Student: A loop phenylalanine beside an acid-rich helix marks this site on MobB, the molybdopterin-guanine dinucleotide biosynthesis protein of Alkalihalobacillus. The binder is a nanobody, numbered sequentially rather than by an antibody scheme.

Target: MDNGLNTWQISGFSNRGKTTLIEGILRKSKKRGLSIATIKHHGHGKKLAALDTGKDSWKHRQAGAVGSAVLAAETLQIQISKPTEWQLEDLLPLYEQADLDVILLEGYKNKTYPKLVLLKEEADLVLLSELTNIQAVVVWEKNLSGQIEDKPVFFINDVDEISEWLFKQWGV

Starting binder: QVQLVESGGGLVQAGGSLRLSCAASGSIISDYPMGWYRQAPGKQRELVAAINTKGNAAYADSVKGRFTLSRDNAKNTVYLQMNSLKPEDTAVYYCNVLDDDEYWGQGTQVTVSS

Predicted starting complex, target first:
């Protein structure tokens, strides 16, 4: 299949409902039997907190390991650092091992994957002339829908409708 | 490490003006769409103005015609000119970039007396 793994962004300014929408899509997708993973870019200026502090894997990194992994039956936990920035493309081969139908990216700014863009207010409209590969727009208010041309428009609370539309786009 | 720093707030009488600044220690100002947000006590943080990397700006209805965004890429700074201020503009003002929901600066307090 030449389609590759479906990778889509959910993008928008702060407090536009990105995480909540993703959670709703994931619940609907699980009921349909889809396997979906997510990727989120961590914000500027902060190191990731370790979730395994005090465990053997953490002790390995404190002693000098640049990475550690823990394999359980169906679960893999990895933390690994390198001198240069990790790129999204570095992670994709690992996700391909998990037999996924879709990858959802929460945010990722100006990346060019197919995306939903969440708009709440008129100030958000600056994103429409900036972001590329916009497949649909999700709005909080009816008055914004009249200012969007040539794209499907959904309301933020219509998670079922959004999800069914996405399933069509993903060919599932 | 890049940080965004808000400044320029203060106390002003209704009808007055203030200019807020959002400065960065890198190119984040020129590379991404940015927004100015405000948060009044007991309310959620709301987007009041935004500017994209092409210089196009848009505004919330509550501030349209009174607030103006501009960008100075040479200084790595975005400005919010606030005119005809009203008591309901009283809030802490923050700037942030697209898709960065987890990291916020201290903000700058704007207080508009009646």
């Amino acid at each position: 299949m030449d389609n590759g793994l479906n990778t889509w962004q959910i993008s928008g300014f702060s407090n536009r409902g990105k995480t909540t929408l993703i959670e709703g899509i994931l619940r609907k997708s699980k009921k349909r039997g889809l396997s979906i993973a997510t990727i989120k870019h961590h914000g500027h200026g902060k190191k990731l907190a370790a979730l395994d502090t005090g465990k053997d894997s953490w002790k390995h990194r404190q002693a000098g390991a640049v990475g550690s992994a823990v394999l359980a039956a169906e679960t893999l936990q990895i933390q690994i650092s390198k001198p240069t920035e990790w790129q999204l493309e570095d992670l994709l081969p690992l996700y391909e091992q998990a037999d996924l139908d879709v990858i959802l990216l929460e945010g990722y700014k100006n990346k060019t994957y197919p995306k939903l863009v969440l708009l709440k207010e008129e100030a958000d409209l600056v994103l429409l002339s900036e972001l590329t590969n916009i497949q649909a727009v999700v709005v909080w208010e009816k008055n914004l829908s009249g200012q969007i041309e040539d794209k499907p428009v959904f309301f933020i609370n219509d998670v079922d409708e959004i999800s069914e539309w996405l399933f069509k786009q993903w060919g599932v | 490490q890049v940080q965004l720093v808000e400044s320029g707030g203060g106390l002003v009488q209704a009808g007055g003006s203030l200019r807020l600044s959002c400065a960065a220690s890198g190119s984040i100002i020129s590379d991404y769409p940015m927004g100015w947000y405000r948060q009044a006590p007991g309310k959620q943080r709301e987007l009041v103005a935004a500017i994209n990397t092409k210089g196009n700006a848009a505004y919330a209805d509550s501030v349209k015609g009174r607030f103006t965004l501009s960008r100075d890429n040479a200084k790595n700074t975005v400005y919010l000119q606030m005119n005809s201020l009203k008591p309901e503009d009283t809030a802490v003002y923050y700037c942030n970039v697209l898709d960065d929901d987890e990291y916020w600066g201290q903000g700058t307090q704007v207080t508009v007396s009646s």

Tutor: Every structure and binding effect here is a model's presumably reasonable guess, not a measurement. Mutations are always in the binder, and each variant is compared with the template, the best design so far.

Student: Take Y32→H, A50→L, N52→L and V97→L. On the target, Y32 and, faintly, V97 touch K109, A50 meets F13 and A123, and N52 hydrogen-bonds to V126 and S129. Is predicted binding tighter or looser?

Tutor: Much looser, with no reliable placement of the binder. Leucine may crowd position 50 or sacrifice the bonds at 52, but the effects are inseparable.

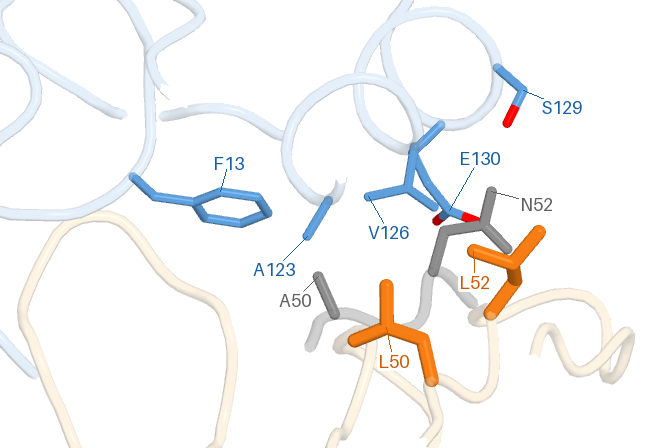
N52→L and A50→L near target F13, A123, V126, S129 and E130, with old side chains gray, new ones orange and target residues blue. Dashes in these pictures mark polar contacts in a single prediction; only those that persist from model to model count as bonds in the text.

Student: Are T53→K and D99→S expected to increase affinity? T53 hydrogen-bonds to target E130, while D99, in CDR3, bonds to target S11, G12, Y108 and K109 and pairs with K18.

Tutor: No, a large decrease is expected, and the docking is uncertain. Serine is plausibly too short to maintain aspartate's network, and it lacks the charge.

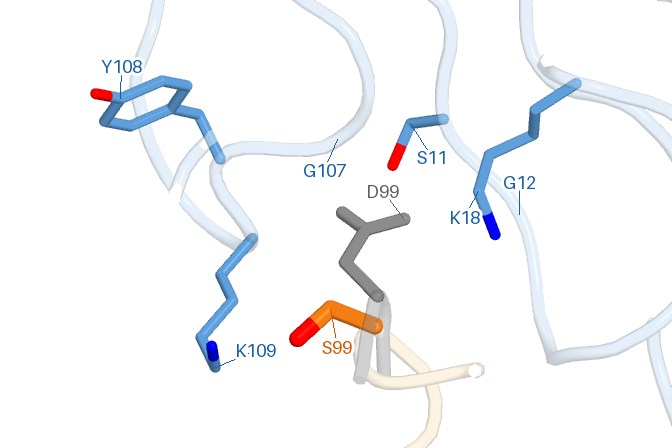
D99→S overlaid on the earlier pose, near target S11, G12, K18 and K109.

Student: G35 grazes target F13, and K54 bonds to the backbone of target S129. G35→I with K54→R would impair recognition. True?

Tutor: True, severely, in the prediction. No dependable complex emerges to explain it, though isoleucine may not fit where glycine sits.

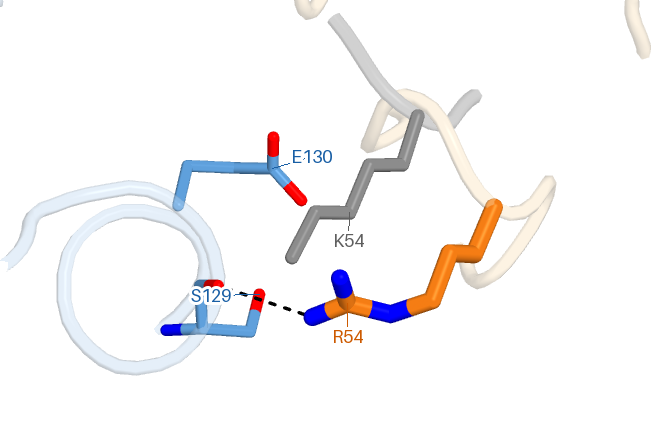
K54→R beside target S129 and E130.

Student: What about N52→A, D100→G, D101→P and E102→G? N52 holds the target helix, and the acids reach target H44, S14 and K18, and K40 and H42, respectively. Tighter or looser?

Tutor: Looser, as modelled. A52, G100 and P101 only skim the target, G102 has no lasting contact, and binder Y37 loses target S14. Removing so many polar contacts together probably accounts for it.

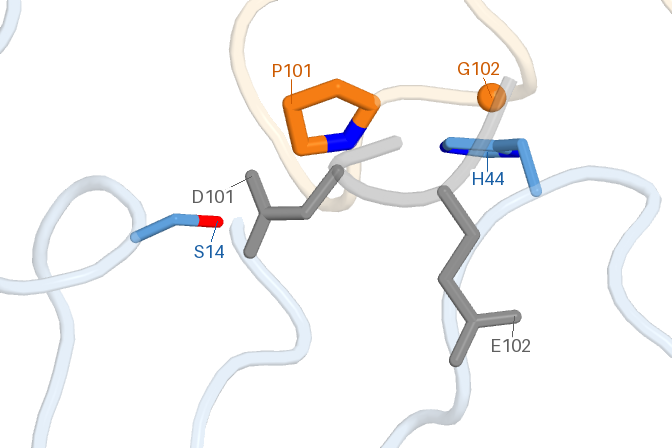
D101→P and E102→G near target S14 and H44, with the old binder overlaid on the new pose.

Student: P33, in CDR1, rests against target F13, L127 and E130, and E102 pairs with target K40. Should P33→I with E102→G raise affinity?

Tutor: No change is expected, so the template stays. The binder shifts, I33 keeps target F13 and E130, and the salt bridge goes. New contacts with target E121, V126 and S129 may compensate.

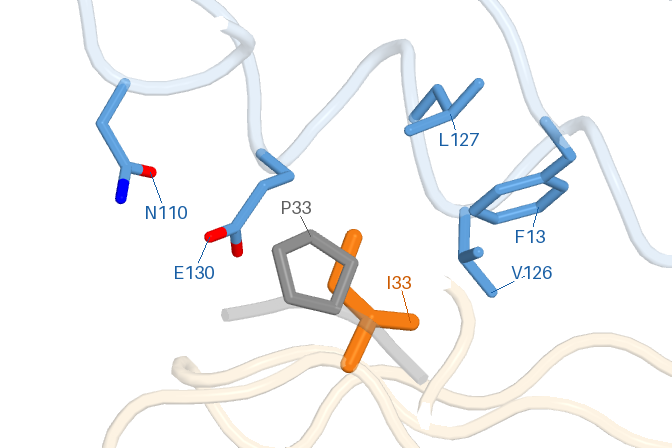
P33→I among target F13, V126, L127 and E130.

Student: T53→Y and D99→Y replace partners of target E130 and K18, respectively. Is it true that recognition would suffer?

Tutor: Yes, it is predicted to suffer greatly, and no convincing arrangement is found. Both attempts at this pair fare badly, suggesting that at least one original side chain matters in this template.

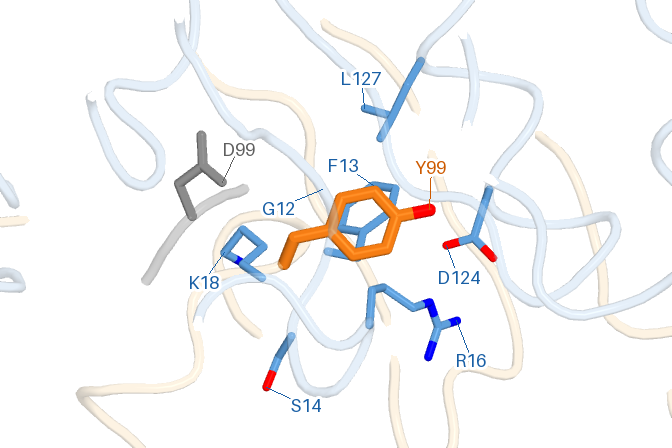
D99→Y overlaid on the earlier pose, near target F13, S14, R16 and K18.

Student: G55 has no stable contact, while D100 lies against target G43 and hydrogen-bonds to H44. Do G55→S and D100→F tighten or loosen binding?

Tutor: They tighten predicted binding, and this becomes the template. F100 lies against target G43 and H44, while S55 stays uninvolved. Backbone bonds to target K109 and E121 appear, although binder D99 loses its salt bridge. The broad ring may suit the histidine loop, but it is not tested alone.

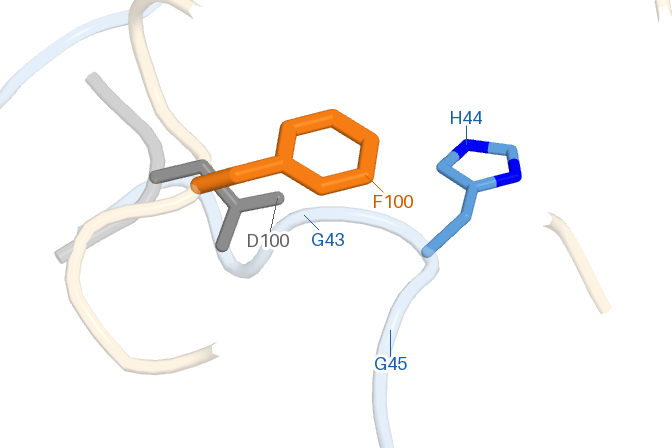
D100→F beside target G43, H44 and G45.

Student: Is higher affinity expected from D31→I and A50→L? The D31 backbone bonds to target K109, and A50 sits against target F13 and A123.

Tutor: No, a steep drop is expected, without a trustworthy pose. Both variants carrying L50 behave this way, hinting that space there is tight.

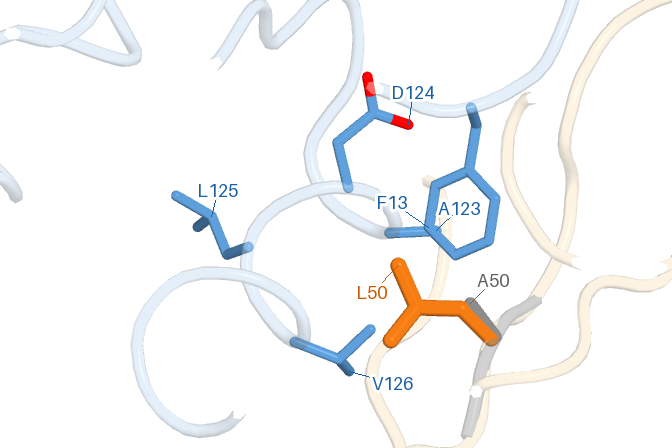
A50→L overlaid on the earlier pose, near target F13, A123 and V126.

Student: P33 touches target F13, K109, L127 and E130, and N56 bonds to target S129. P33→N with N56→F would impair recognition. True?

Tutor: Not true; modelled recognition improves, and both are carried forward. N33 keeps target F13 and E130, while F56 only brushes V126 and S129 on the helix. The gain may be indirect, since binder Y37, L47 and A58 add contacts with target R16, E121 and V126.

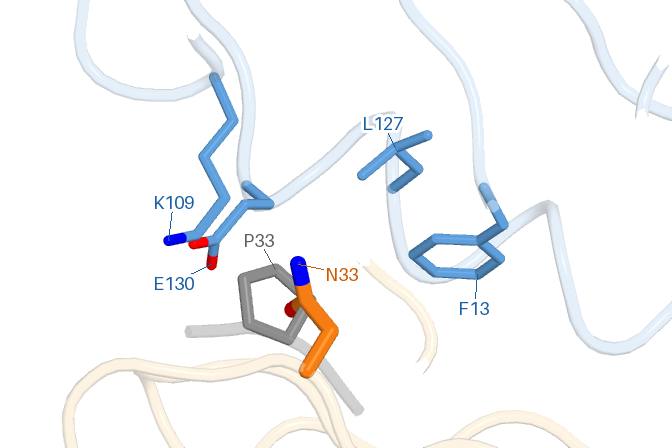
P33→N among target F13, K109, L127 and E130.

Student: N52 still bonds to target V126 and S129, and A58 nestles against target A123 and V126. Is binding tighter or looser with N52→E and A58→S?

Tutor: Far looser by prediction, with no settled binding mode. A longer, negative side chain beside target E130 could be repelled.

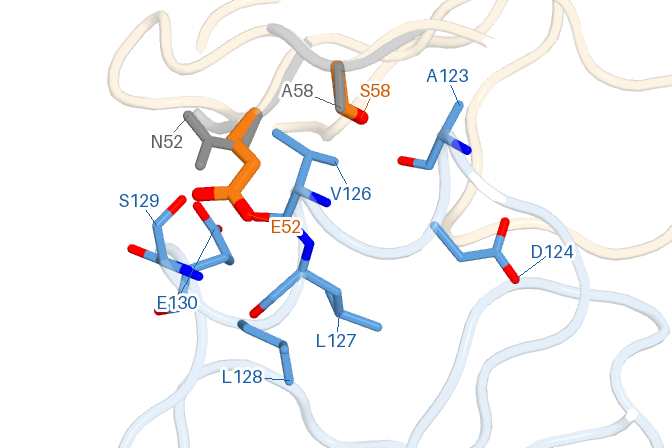
N52→E and A58→S overlaid on the earlier pose, near target A123, V126, S129 and E130.

Student: Would N52→S at that same helix contact raise affinity, together with A57→T, where alanine just reaches target V126?

Tutor: No, about the same affinity is expected, and neither is kept. S52 and binder K54 hydrogen-bond to target E130, while T57 remains peripheral. One set of bonds seems to replace another.

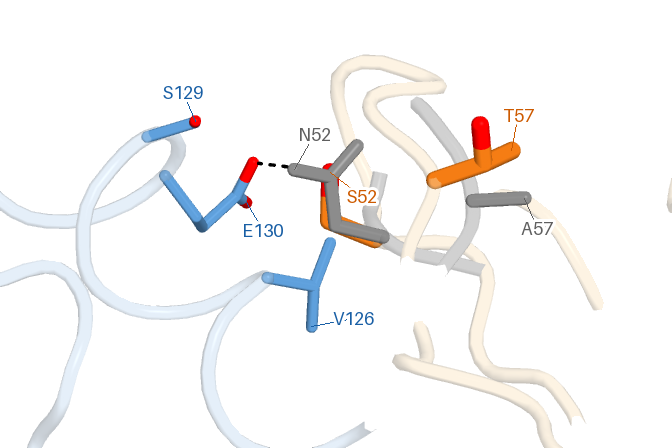
N52→S and A57→T beside target V126, S129 and E130.

Student: Consider D31→N, N33→I, F100→D and D101→Y. On the target, D31 bonds to K109, N33 meets F13 and E130, F100 covers H41, G43 and H44, and D101 grazes S14 and K46. Recognition would be impaired, true?

Tutor: True, according to the model. I33 keeps its partners and D100 bonds to target S14, but N31 and Y101 hold nothing steadily. Losing the ring's packing is one likely cost.

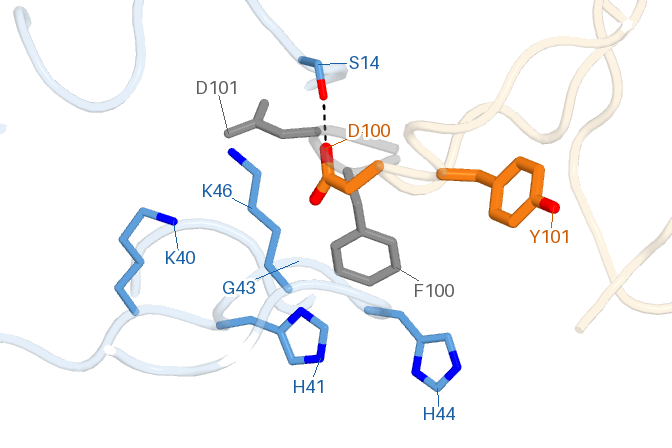
F100→D and D101→Y near target S14, H41, G43 and H44.

Student: A58 contacts target A123 and V126, and Y59 lightly touches target E122 and A123. Tighter or looser with A58→S and Y59→W?

Tutor: Looser, the prediction says. S58 adds a bond to the backbone of target V126, W59 stays marginal, and binder Y37 loses target R16. These contacts don't clearly explain the decline.

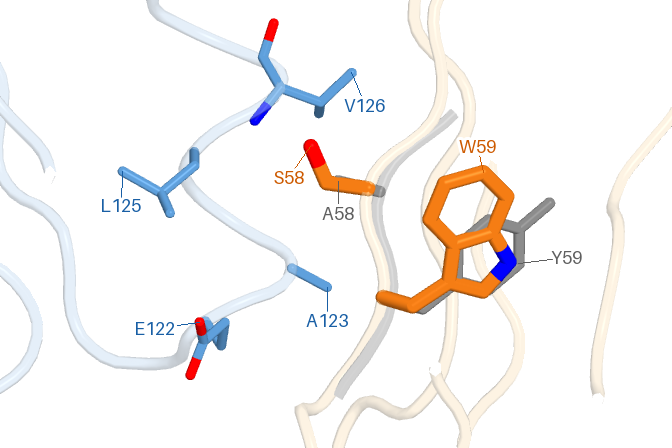
A58→S and Y59→W beside target E122, A123 and V126.

Student: Should Y32→L, F56→N, F100→D and D101→P increase affinity? Y32 and F100 both lean on target H44, while F56 skims the helix and D101 skims target S14 and K46.

Tutor: No, a decrease is expected. N56 bonds to target S129, but L32 disengages, and D100 and P101 make only glancing contact. Taking both rings off target H44 may outweigh the new bond.

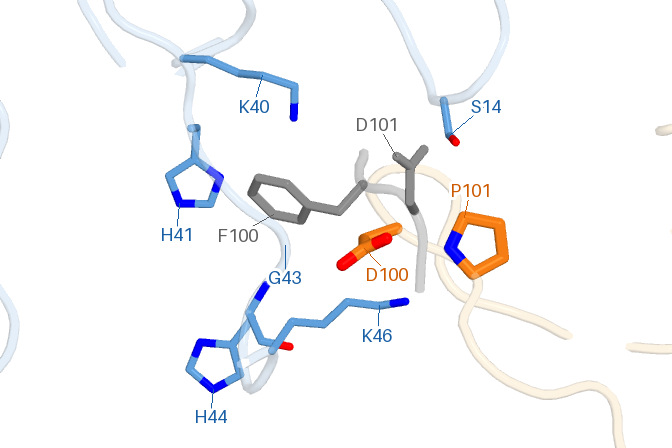
F100→D and D101→P near target S14, H41, G43 and H44.

Student: N52 bonds to target V126 and S129, T53 bonds to target E130, and D101 and E102 hardly engage. N52→S, T53→I, D101→Q and E102→Q would impair recognition. True?

Tutor: Not true; computed recognition improves, making this the template. S52 and binder K54 bond to target E130, which I53 now scarcely touches. The Q101 backbone bonds to target S14, and Q102 is free. Since S52 brings similar bonds but no gain alongside T57, the other mutations probably contribute, perhaps by removing unpaired charges.

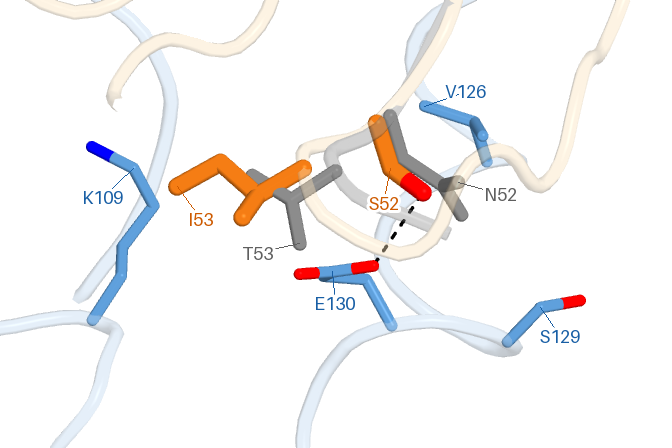
N52→S and T53→I near target K109, V126, S129 and E130.

Student: I53 brushes target E130, and Y59 brushes target E122 and A123. Do I53→L and Y59→R make binding tighter or looser?

Tutor: Much looser, as computed. Both new residues remain marginal, with no salt bridge from R59 to target E122. Binder K54 loses a bond to target E130, but that hardly explains so large a fall.

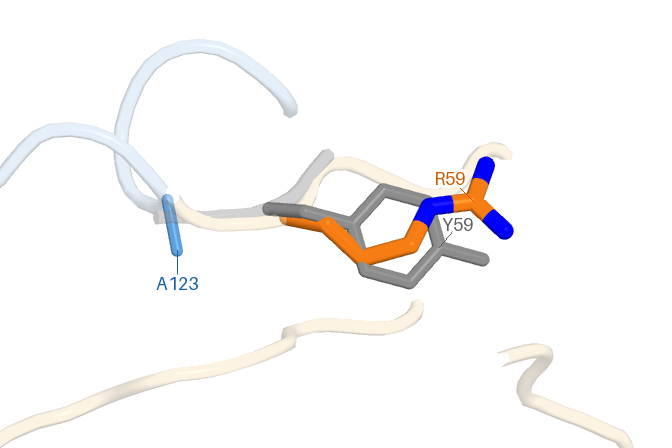
Y59→R beside target A123.

Student: Is an increase expected from N33→I, F56→N, F100→L and Q101→G? On the target, N33 touches F13, F56 covers S129 and E130, F100 meets H44, and Q101 bonds to S14.

Tutor: No, a large decrease is expected. I33, N56 and L100 still reach target F13, S129 and H44, but G101 loses contact. Smaller side chains replacing the rings, and a floppier CDR3, may share the blame.

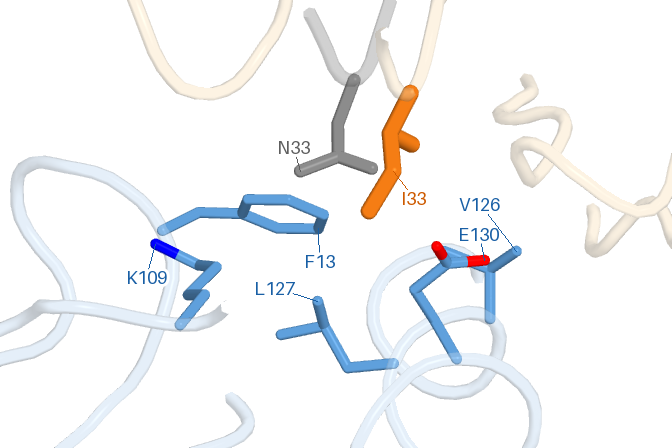
N33→I among target F13, K109, L127 and E130.

Student: Y32 and F100 both rest on target H44, Y32 with a hydrogen bond. Y32→K with F100→Y would impair recognition. True?

Tutor: Not true; predicted recognition holds steady, and the template stays. K32 has no stable partner and binder Q101 loses its bond to target S14, but Y100 remains against target H44. One ring there may be enough.

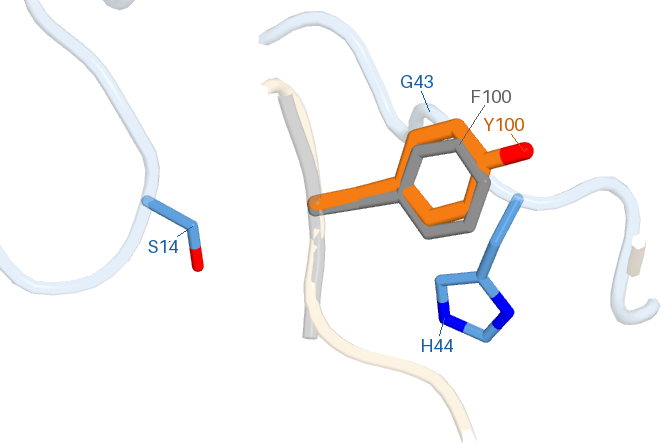
F100→Y near target S14, G43 and H44.

Student: Which design comes out best overall?

Tutor: The one carrying P33→N, N52→S, T53→I, G55→S, N56→F, D100→F, D101→Q and E102→Q. It is predicted to be far better than the start, with a confidently modelled interface.

Final binder: QVQLVESGGGLVQAGGSLRLSCAASGSIISDYNMGWYRQAPGKQRELVAAISIKSFAAYADSVKGRFTLSRDNAKNTVYLQMNSLKPEDTAVYYCNVLDFQQYWGQGTQVTVSS

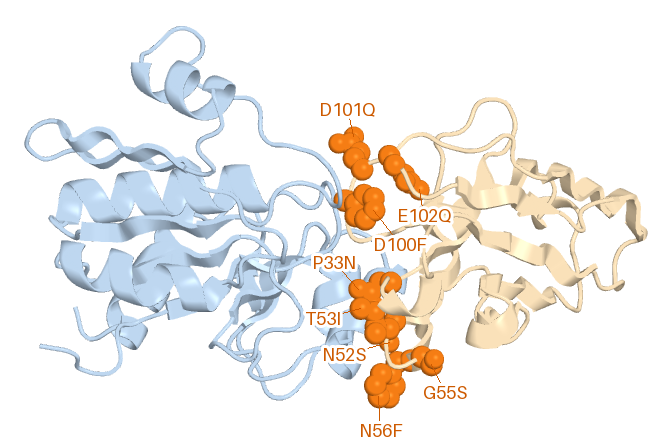
The final complex, with the target pale blue, the binder pale orange and side chains that differ from the start as orange spheres.

Student: So what does this target want from a binder?

Tutor: Along the target helix, the predictions favor small binder residues, A50 and A58, against A123 and V126, with binder L47 alongside. Target E130 takes hydrogen bonds from S52 and K54, and packing from F56. In the loops, target F13 is met by N33 and L98, target K109 pairs with D99, and target S14 bonds to the CDR3 backbone. Target H44 appears to prefer an aromatic residue at binder position 100, and neutral glutamines suit 101 and 102.

The predictions disfavor variants with bulk at binder position 35 or 50, an acid at 52, replacements for A58, Y59 or D99, or no ring at 100. Each of those mutations comes with others, so these preferences remain inferences.